Side-chain swaps in a minibinder against a Thermosporothrix polyketide cyclase/dehydrase/lipid transport protein

The target is a polyketide cyclase/dehydrase/lipid transport protein from Thermosporothrix, possibly a single domain of it.

Target sequence: MAQTAFSQDILIAAPPQKVRSFFARMENLPLIHPLILNVQYVKTTCTEDQVPVQHYRVRDRMRLGPLLLTFTYRVQMLENAEGDLVFETFQSPRIYLFNTTRFLPHPSGTRVTEQVDIDAPRLLLQVVRDQGKQAHWQMLANMKRVLETGNGTEQKSAE

Starting binder sequence: DDEDDEVVSFLTREFRRVFRENGKGEGEAAAALALFLKEVEEAADEDGSISSRRLSSLLSYFFSYFLR

Co-folded model of the target and the binder:
Amino acid sequence: MAQTAFSQDILIAAPPQKVRSFFARMENLPLIHPLILNVQYVKTTCTEDQVPVQHYRVRDRMRLGPLLLTFTYRVQMLENAEGDLVFETFQSPRIYLFNTTRFLPHPSGTRVTEQVDIDAPRLLLQVVRDQGKQAHWQMLANMKRVLETGNGTEQKSAE
Amino acid sequence: DDEDDEVVSFLTREFRRVFRENGKGEGEAAAALALFLKEVEEAADEDGSISSRRLSSLLSYFFSYFLR
């Protein structure tokens, strides 16, 4: 097993609550994530501290060389005390991602930051990191486009 | 170790699926996988890691060769 990480940020011209609400609804992810085919809500559980944890089953497809790989994996999502969204992904074979996404106020809207920690088999570590980082960057850019284009007239950013 | 077994199981399933979709048998898929894993081991760094590009290239080579 080996570990790596990546982090990314983007500015979105929309209020933090709107951006967070969009991203917290995992059913929105097929609209912005290039690899996700569908998301199925499974159940909600609680941590010992009574924080709700939403469980999802996700199906995506990615290309690796000549292979079109279809994955079905589990995601657990919660909101922590700071208002961050935390996602844990459990993907065969032995792939684990821990994503902390923050929604920081900015004069132009919201600065969205992602910190993703990856645990994976050594053979797969670099492909997981590279494809994950690329897919997540495209996801953030698509979310920016959707929120700034579809909802820009409702909430124009102040300078 | 345990991670190697899970990776092999994953690749076995994917090779079998692709070979079946192309009219090939499980024996052909198993042979292709064995040679692929041998070449990956030779191409990997000492710590067992391999770049995304090298992994994709090896997959492309072996699938082109065996799915003729």
């Amino acid at each position: 097993m080996a570990q790596t990480a990546f982090s990314q940020d983007i500015l979105i011209a929309a209020p933090p609550q709107k951006v967070r609400s969009f991203f917290a609804r995992m059913e929105n992810l097929p609209l912005i994530h290039p690899l996700i085919l569908n998301v199925q809500y499974v159940k909600t559980t609680c941590t010992e501290d009574q924080v709700p944890v939403q469980h999802y089953r996700v199906r995506d497809r990615m290309r690796l060389g000549p292979l079109l790989l279809t994955f079905t994996y589990r995601v657990q999502m919660l909101e922590n005390a700071e208002g961050d969204l935390v996602f844990e992904t459990f993907q065969s074979p032995r792939i684990y991602l821990f994503n902390t996404t923050r929604f920081l106020p900015h004069p132009s809207g919201t600065r969205v930051t992602e910190q993703v920690d990856i645990d994976a088999p050594r053979l797969l570590l670099q492909v997981v990191r590279d494809q994950g980082k690329q897919a997540h960057w495209q996801m953030l850019a698509n979310m920016k486009r959707v929120l700034e284009t579809g909802n820009g007239t409702e909430q124009k950013s102040a300078e | 170790d345990d991670e190697d077994d899970e990776v092999v199981s994953f690749l076995t399933r994917e090779f079998r699926r692709v070979f079946r979709e192309n009219g090939k048998g499980e024996g052909e898929a198993a042979a292709a996988l064995a040679l692929f894993l041998k070449e990956v081991e030779e191409a990997a760094d000492e710590d067992g890691s391999i770049s995304s590009r090298r992994l994709s290239s090896l997959l492309s080579y072996f699938f082109s060769y065996f799915l003729r």

All structures and outcomes below are computed predictions, plausible but untested by experiment.

The first mutant changes binder Glu3 to Leu and Glu14 to Lys, and comes out far behind the starting design in the prediction. Both sit in helix 1, where Glu3 hydrogen-bonds to the backbone of target Met1 and Arg122, and Glu14 rests against target Leu69. Leucine's side chain cannot form such bonds, and lysine reverses a charge. The model cannot place this mutant reliably, so the cause remains open.

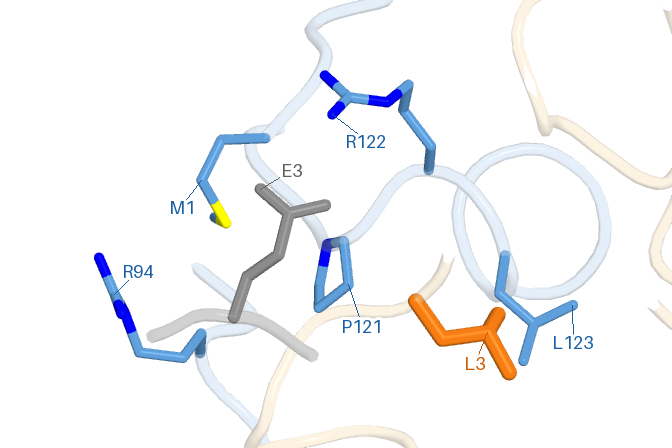
Glu3 to Leu overlaid on the parent's pose near target Met1, Pro121 and Arg122, with the old side chain gray, the new one orange and target residues blue. In every panel, a dashed line is a polar contact in that particular model; the text follows the consensus of the predictions, so the two can differ.

Swapping Ser49 to Leu and Ser60 to Ala is predicted to be beneficial. Loop residue Ser49 only grazes target Arg122 and Gln126, whereas leucine settles against Arg122 and Leu125, plausibly covering their nonpolar carbons. Ala60, in helix 3, stays marginal to target Pro66, so the leucine is the likelier contributor, though it is not tested alone. This mutant becomes the parent sequence, on which further swaps are made.

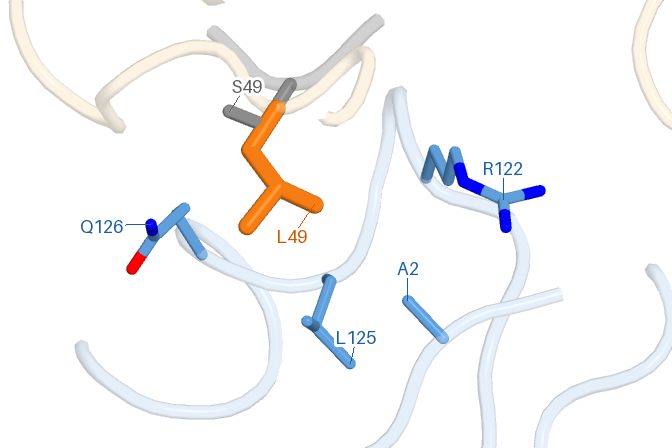
Ser49 to Leu beside target Arg122, Leu125 and Gln126.

In helix 3, Leu59 to Ala with Ser64 to Tyr is predicted to be neutral. Alanine still reaches target Leu64, suggesting that a long side chain is unnecessary there, while neither serine nor tyrosine at binder position 64 holds a steady contact. Binder Phe15 newly meets target Leu67, but the parent sequence is retained.

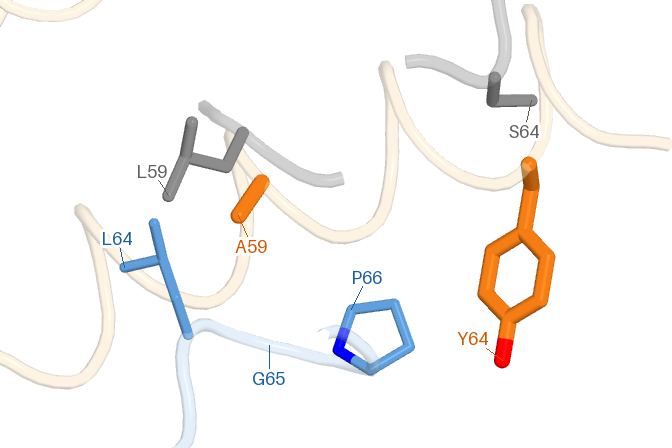
Leu59 to Ala and Ser64 to Tyr, with target Leu64, Gly65 and Pro66.

A mutant combining Asp47 to Trp, Gly48 to Phe and Leu55 to Ile underperforms badly in silico. The backbone hydrogen bond from position 47 to target Arg122 disappears, and both new rings merely brush that residue. Ile55, in helix 3, keeps leucine's contacts with target Leu123 and Val127 and adds Leu64. Bulky rings may distort a loop that relies on glycine's flexibility.

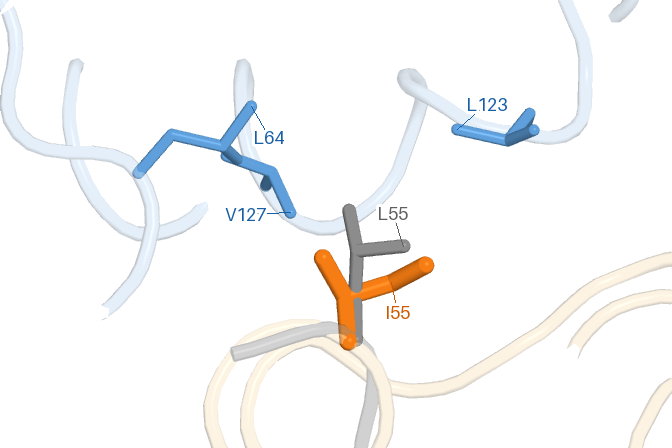
Leu55 to Ile among target Leu64, Leu123 and Val127.

With Asp2 to Ser and Leu55 to Arg, the binder is predicted to bind much worse. Position 2 loses only a faint touch on target Arg94, but Arg55 abandons target Leu123 and Val127. The binder shifts, and its Ser52 lets go of target Gln126 and Val127. New salt bridges, from binder Asp4 to target Arg122 and binder Glu6 to target Arg94, do not compensate. A charge probably suits this hydrophobic patch poorly.

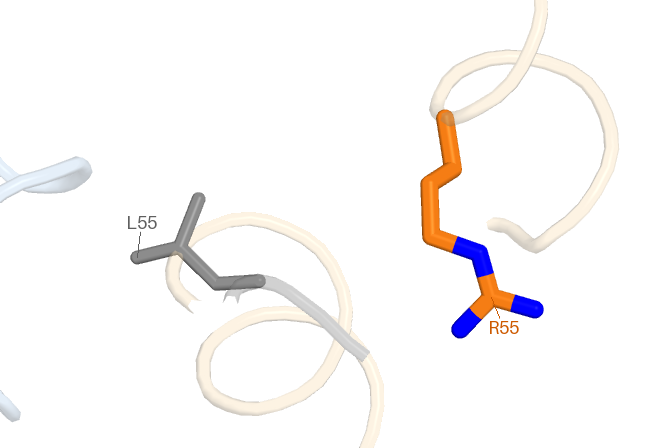
Leu55 to Arg, with the old binder overlaid on the new pose and no target residue near enough to draw.

Val7 to Met together with Phe63 to Trp is predicted to be strongly deleterious. In helix 1, methionine keeps valine's contact with target Pro93 but trades Pro121 for Leu123 and Leu124. Binder Glu3 loses Pro121 and its hydrogen bond to target Arg122, although Glu6 gains a salt bridge to target Arg94. Trp63, in helix 3, lies against target Pro66 and Leu67 as phenylalanine does. The longer residue at position 7 may displace the start of helix 1.

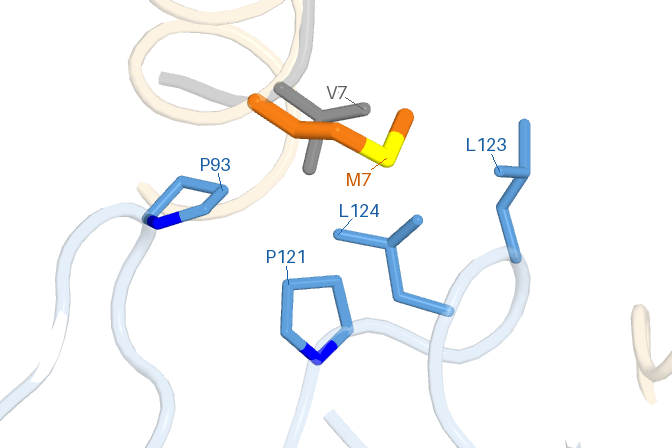
Val7 to Met amid target Pro93, Pro121, Leu123 and Leu124.

Pairing Gly48 to Phe with Leu55 to Met leaves the mutant far behind in the prediction. Phe48, like glycine, only skims target Arg122 and Leu123, and Met55 adds target Leu64 to the existing Leu123 and Val127 contacts. These contacts do not explain the drop. Phe48 now appears in two poor mutants, but each also replaces Leu55.

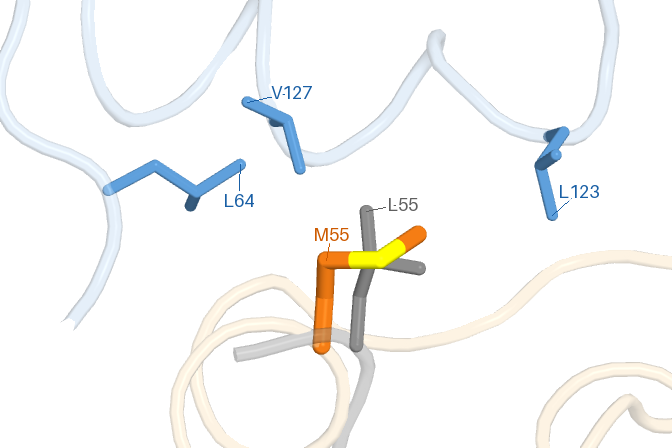
Leu55 to Met with target Leu64, Leu123 and Val127.

The combination of Phe10 to Asp, Glu14 to Leu and Phe63 to Leu is predicted to bind far worse. In the parent sequence, Phe10 lies against target Phe71 and Pro93, Glu14 against Leu69, and Phe63 against Pro66 and Leu67. The mutant has no dependable modelled position. Putting a carboxylate beside nonpolar rings is a plausible cause, but the swaps cannot be separated.

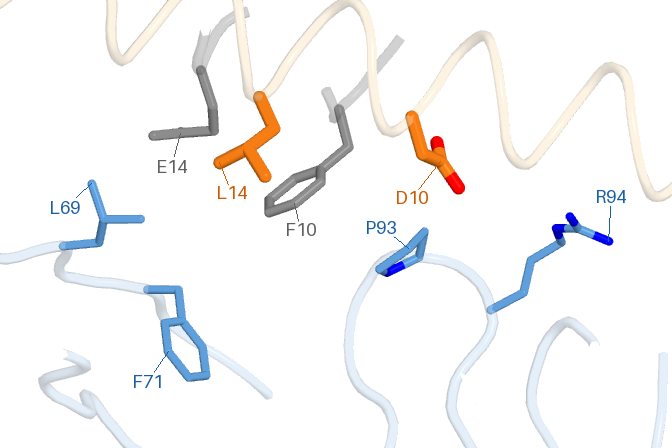
Phe10 to Asp and Glu14 to Leu near target Leu69, Phe71, Pro93 and Arg94.

Changing Glu3 to Arg and Glu14 to Asp is predicted to be highly deleterious, and the model cannot settle on a placement. Arginine would bring positive charge to where glutamate bonds with the backbone of target Met1 and Arg122, and aspartate may be too short to reach target Leu69.

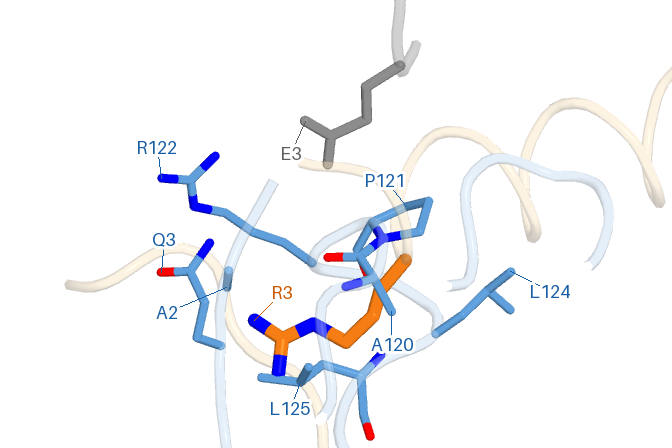
Glu3 to Arg overlaid on the parent's pose near target Ala2, Pro121 and Arg122.

A mutant carrying Asp4 to Phe, Glu6 to Asp and Leu59 to Ala outperforms the parent sequence in silico. Asp4 has no steady partner, whereas Phe4 extends the hydrophobic face of helix 1 onto target Leu123. Asp6 exchanges a hydrogen bond to the backbone of target Arg94 for a salt bridge with that residue. Ala59 keeps target Leu64, and binder Val7 gains target Leu124. The new packing and charge pairing may both help, and all three swaps are carried forward.

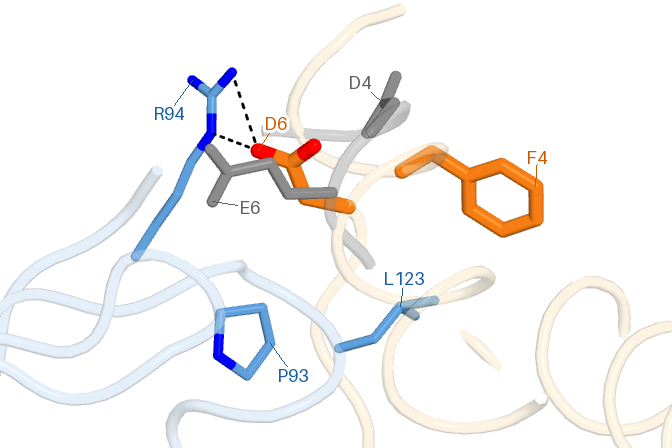
Glu6 to Asp and Asp4 to Phe, with target Pro93, Arg94 and Leu123.

Phe4 to Val plus Leu55 to Arg underperforms the new parent sequence by a wide margin in silico. Valine still touches target Leu123, but arginine gives up target Leu64 and Val127, and the binder moves again. Its Glu3 loses a salt bridge to target Arg122, and its Ser52 loses target Val127 and Asp130, despite new helix 1 contacts with target Leu69 and Ser92. The repeated displacement implicates Arg55.

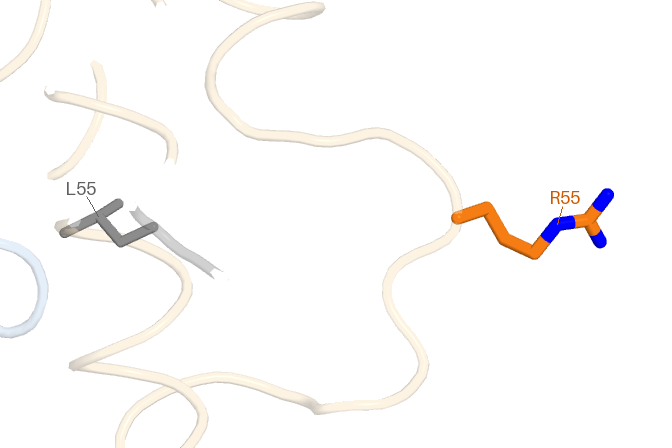
Leu55 to Arg, with the old binder superposed on the new pose and no target residue within drawing range.

The mutant with Glu3 to Gln and Phe63 to Trp comes out behind in the prediction. Glutamine preserves the hydrogen bonds to the backbone of target Met1 and Arg122 but, being uncharged, forfeits the salt bridge to Arg122. Trp63 again reaches only target Pro66 and Leu67. The lost charge is a reasonable explanation, although tryptophan may share the cost.

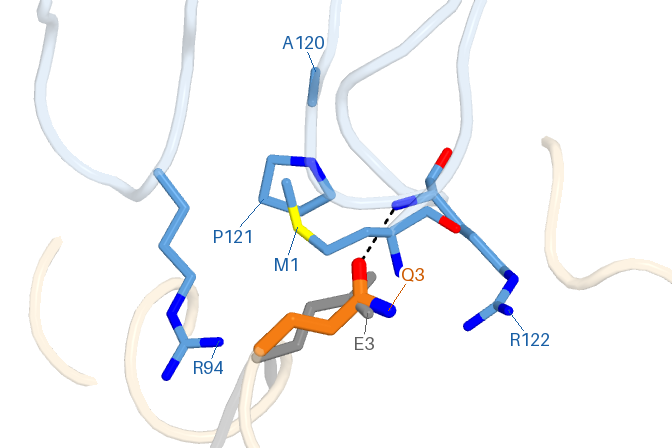
Glu3 to Gln beside target Met1, Pro121 and Arg122.

Predicted binding is worse when Leu11 to Ile accompanies Phe63 to Leu. Position 11, in helix 1, loses its slight touch on target Leu64, and Leu63 holds target Leu67 but releases Pro66. Leucine seems less able than an aromatic ring to span both residues.

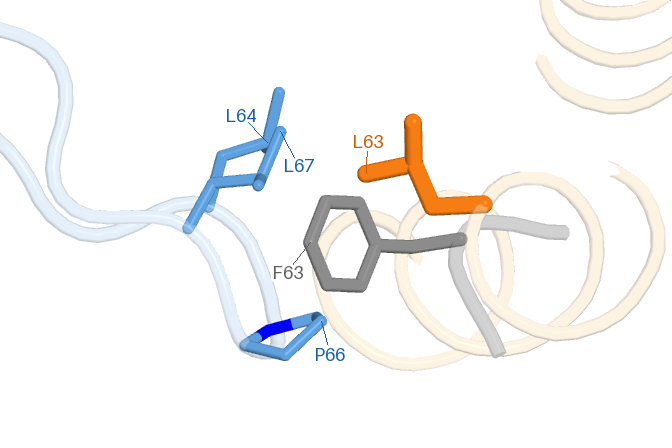
Phe63 to Leu near target Leu64, Pro66 and Leu67.

Val7 to Ile with Phe10 to His is predicted to be markedly deleterious. Isoleucine keeps target Pro121 and Leu124 and adds Pro93, while the more polar histidine leaves Pro93 for target Phe71. The salt bridge from binder Glu3 to target Arg122 is lost, as is the contact of binder Ala60 with target Pro66. Even modest changes here may alter how the binder sits.

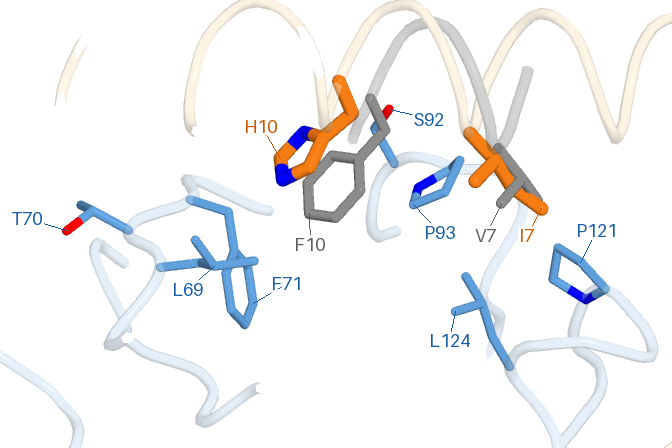
Val7 to Ile and Phe10 to His, with target Phe71, Pro93, Pro121 and Leu124.

Swapping Arg53 to Glu and Ser64 to Tyr, both in helix 3, brings the mutant out ahead in the prediction. Position 53 has no steady target contact before or after, so any effect of its charge reversal is presumably indirect. Unlike serine, Tyr64 lies against target Pro66, a favorable pairing of rings, and binder Phe10 regains target Phe71. Tyrosine made no such contact in the earlier, neutral mutant, so its value may depend on context. Both swaps join the parent sequence.

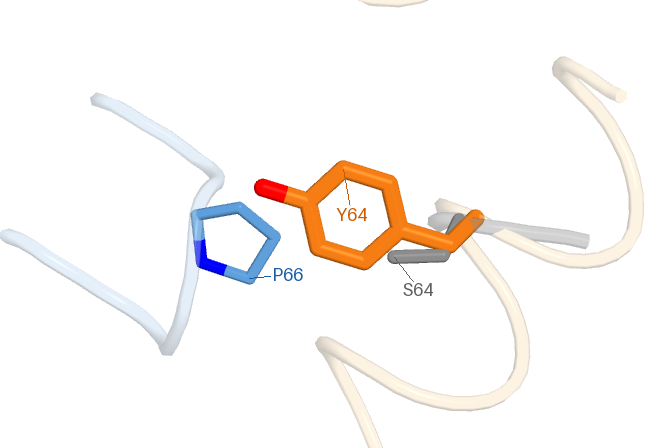
Ser64 to Tyr next to target Pro66.

A mutant with Val7 to Phe and Val18 to Tyr is predicted to bind much worse. Phe7 keeps target Leu124 but moves from Pro121 to Leu123, while Tyr18, in helix 1, simply retains valine's contact with target Leu67. Binder Glu14 loses a hydrogen bond to the backbone of target Thr70, and binder Ala60 loses target Pro66. Crowding is a likely cause, since every mutant that enlarges Val7 fares poorly, though each carries another swap.

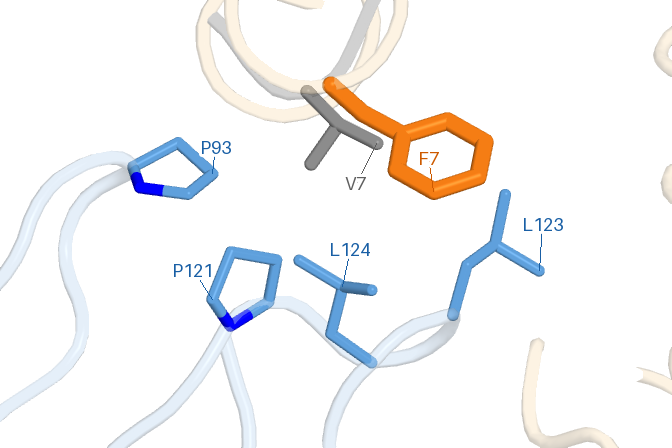
Val7 to Phe among target Pro93, Pro121, Leu123 and Leu124.

The best design overall therefore carries Asp4 to Phe, Glu6 to Asp, Ser49 to Leu, Arg53 to Glu, Leu59 to Ala, Ser60 to Ala and Ser64 to Tyr. It comes out far ahead of the starting design in the prediction, with a confidently modelled interface.

Final binder sequence: DDEFDDVVSFLTREFRRVFRENGKGEGEAAAALALFLKEVEEAADEDGLISSERLSSLAAYFFYYFLR

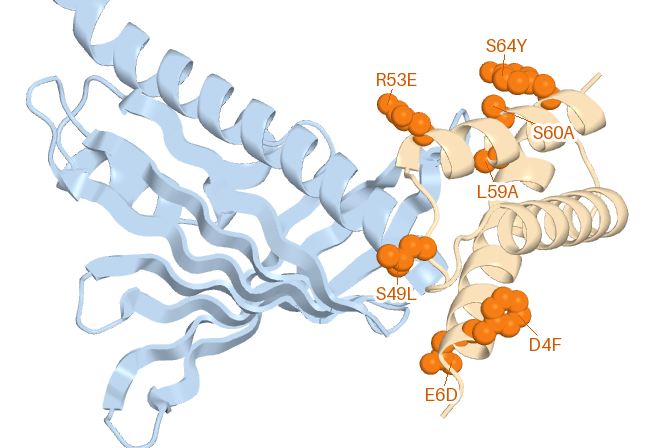
The final complex, with the target pale blue, the binder pale orange and side chains that differ from the start as orange spheres.

Against this target, the predictions favor a hydrophobic binding face edged with acidic residues. In helix 1, binder Glu3 and Asp6 pair with target Arg122 and Arg94, Phe4 covers Leu123, a compact Val7 fits Pro121 and Leu124, Phe10 spans Leu69, Phe71 and Pro93, and Glu14 meets Leu69 and Thr70. In the loop, they favor keeping Asp47 and Gly48 and placing Leu49 against target Arg122 and Leu125. In helix 3, binder Ser52 hydrogen-bonds to target Asp130, Leu55 covers Leu64 and Val127, alanine suffices at position 59, and the rings of Phe63 and Tyr64 meet Pro66. The predictions disfavor arginine at binder position 55, loss of the acid at 3, larger residues at 7, polar ones at 10, bulk at 47 and 48, and replacement of Phe63, although each of these lessons rests on swaps made in combination.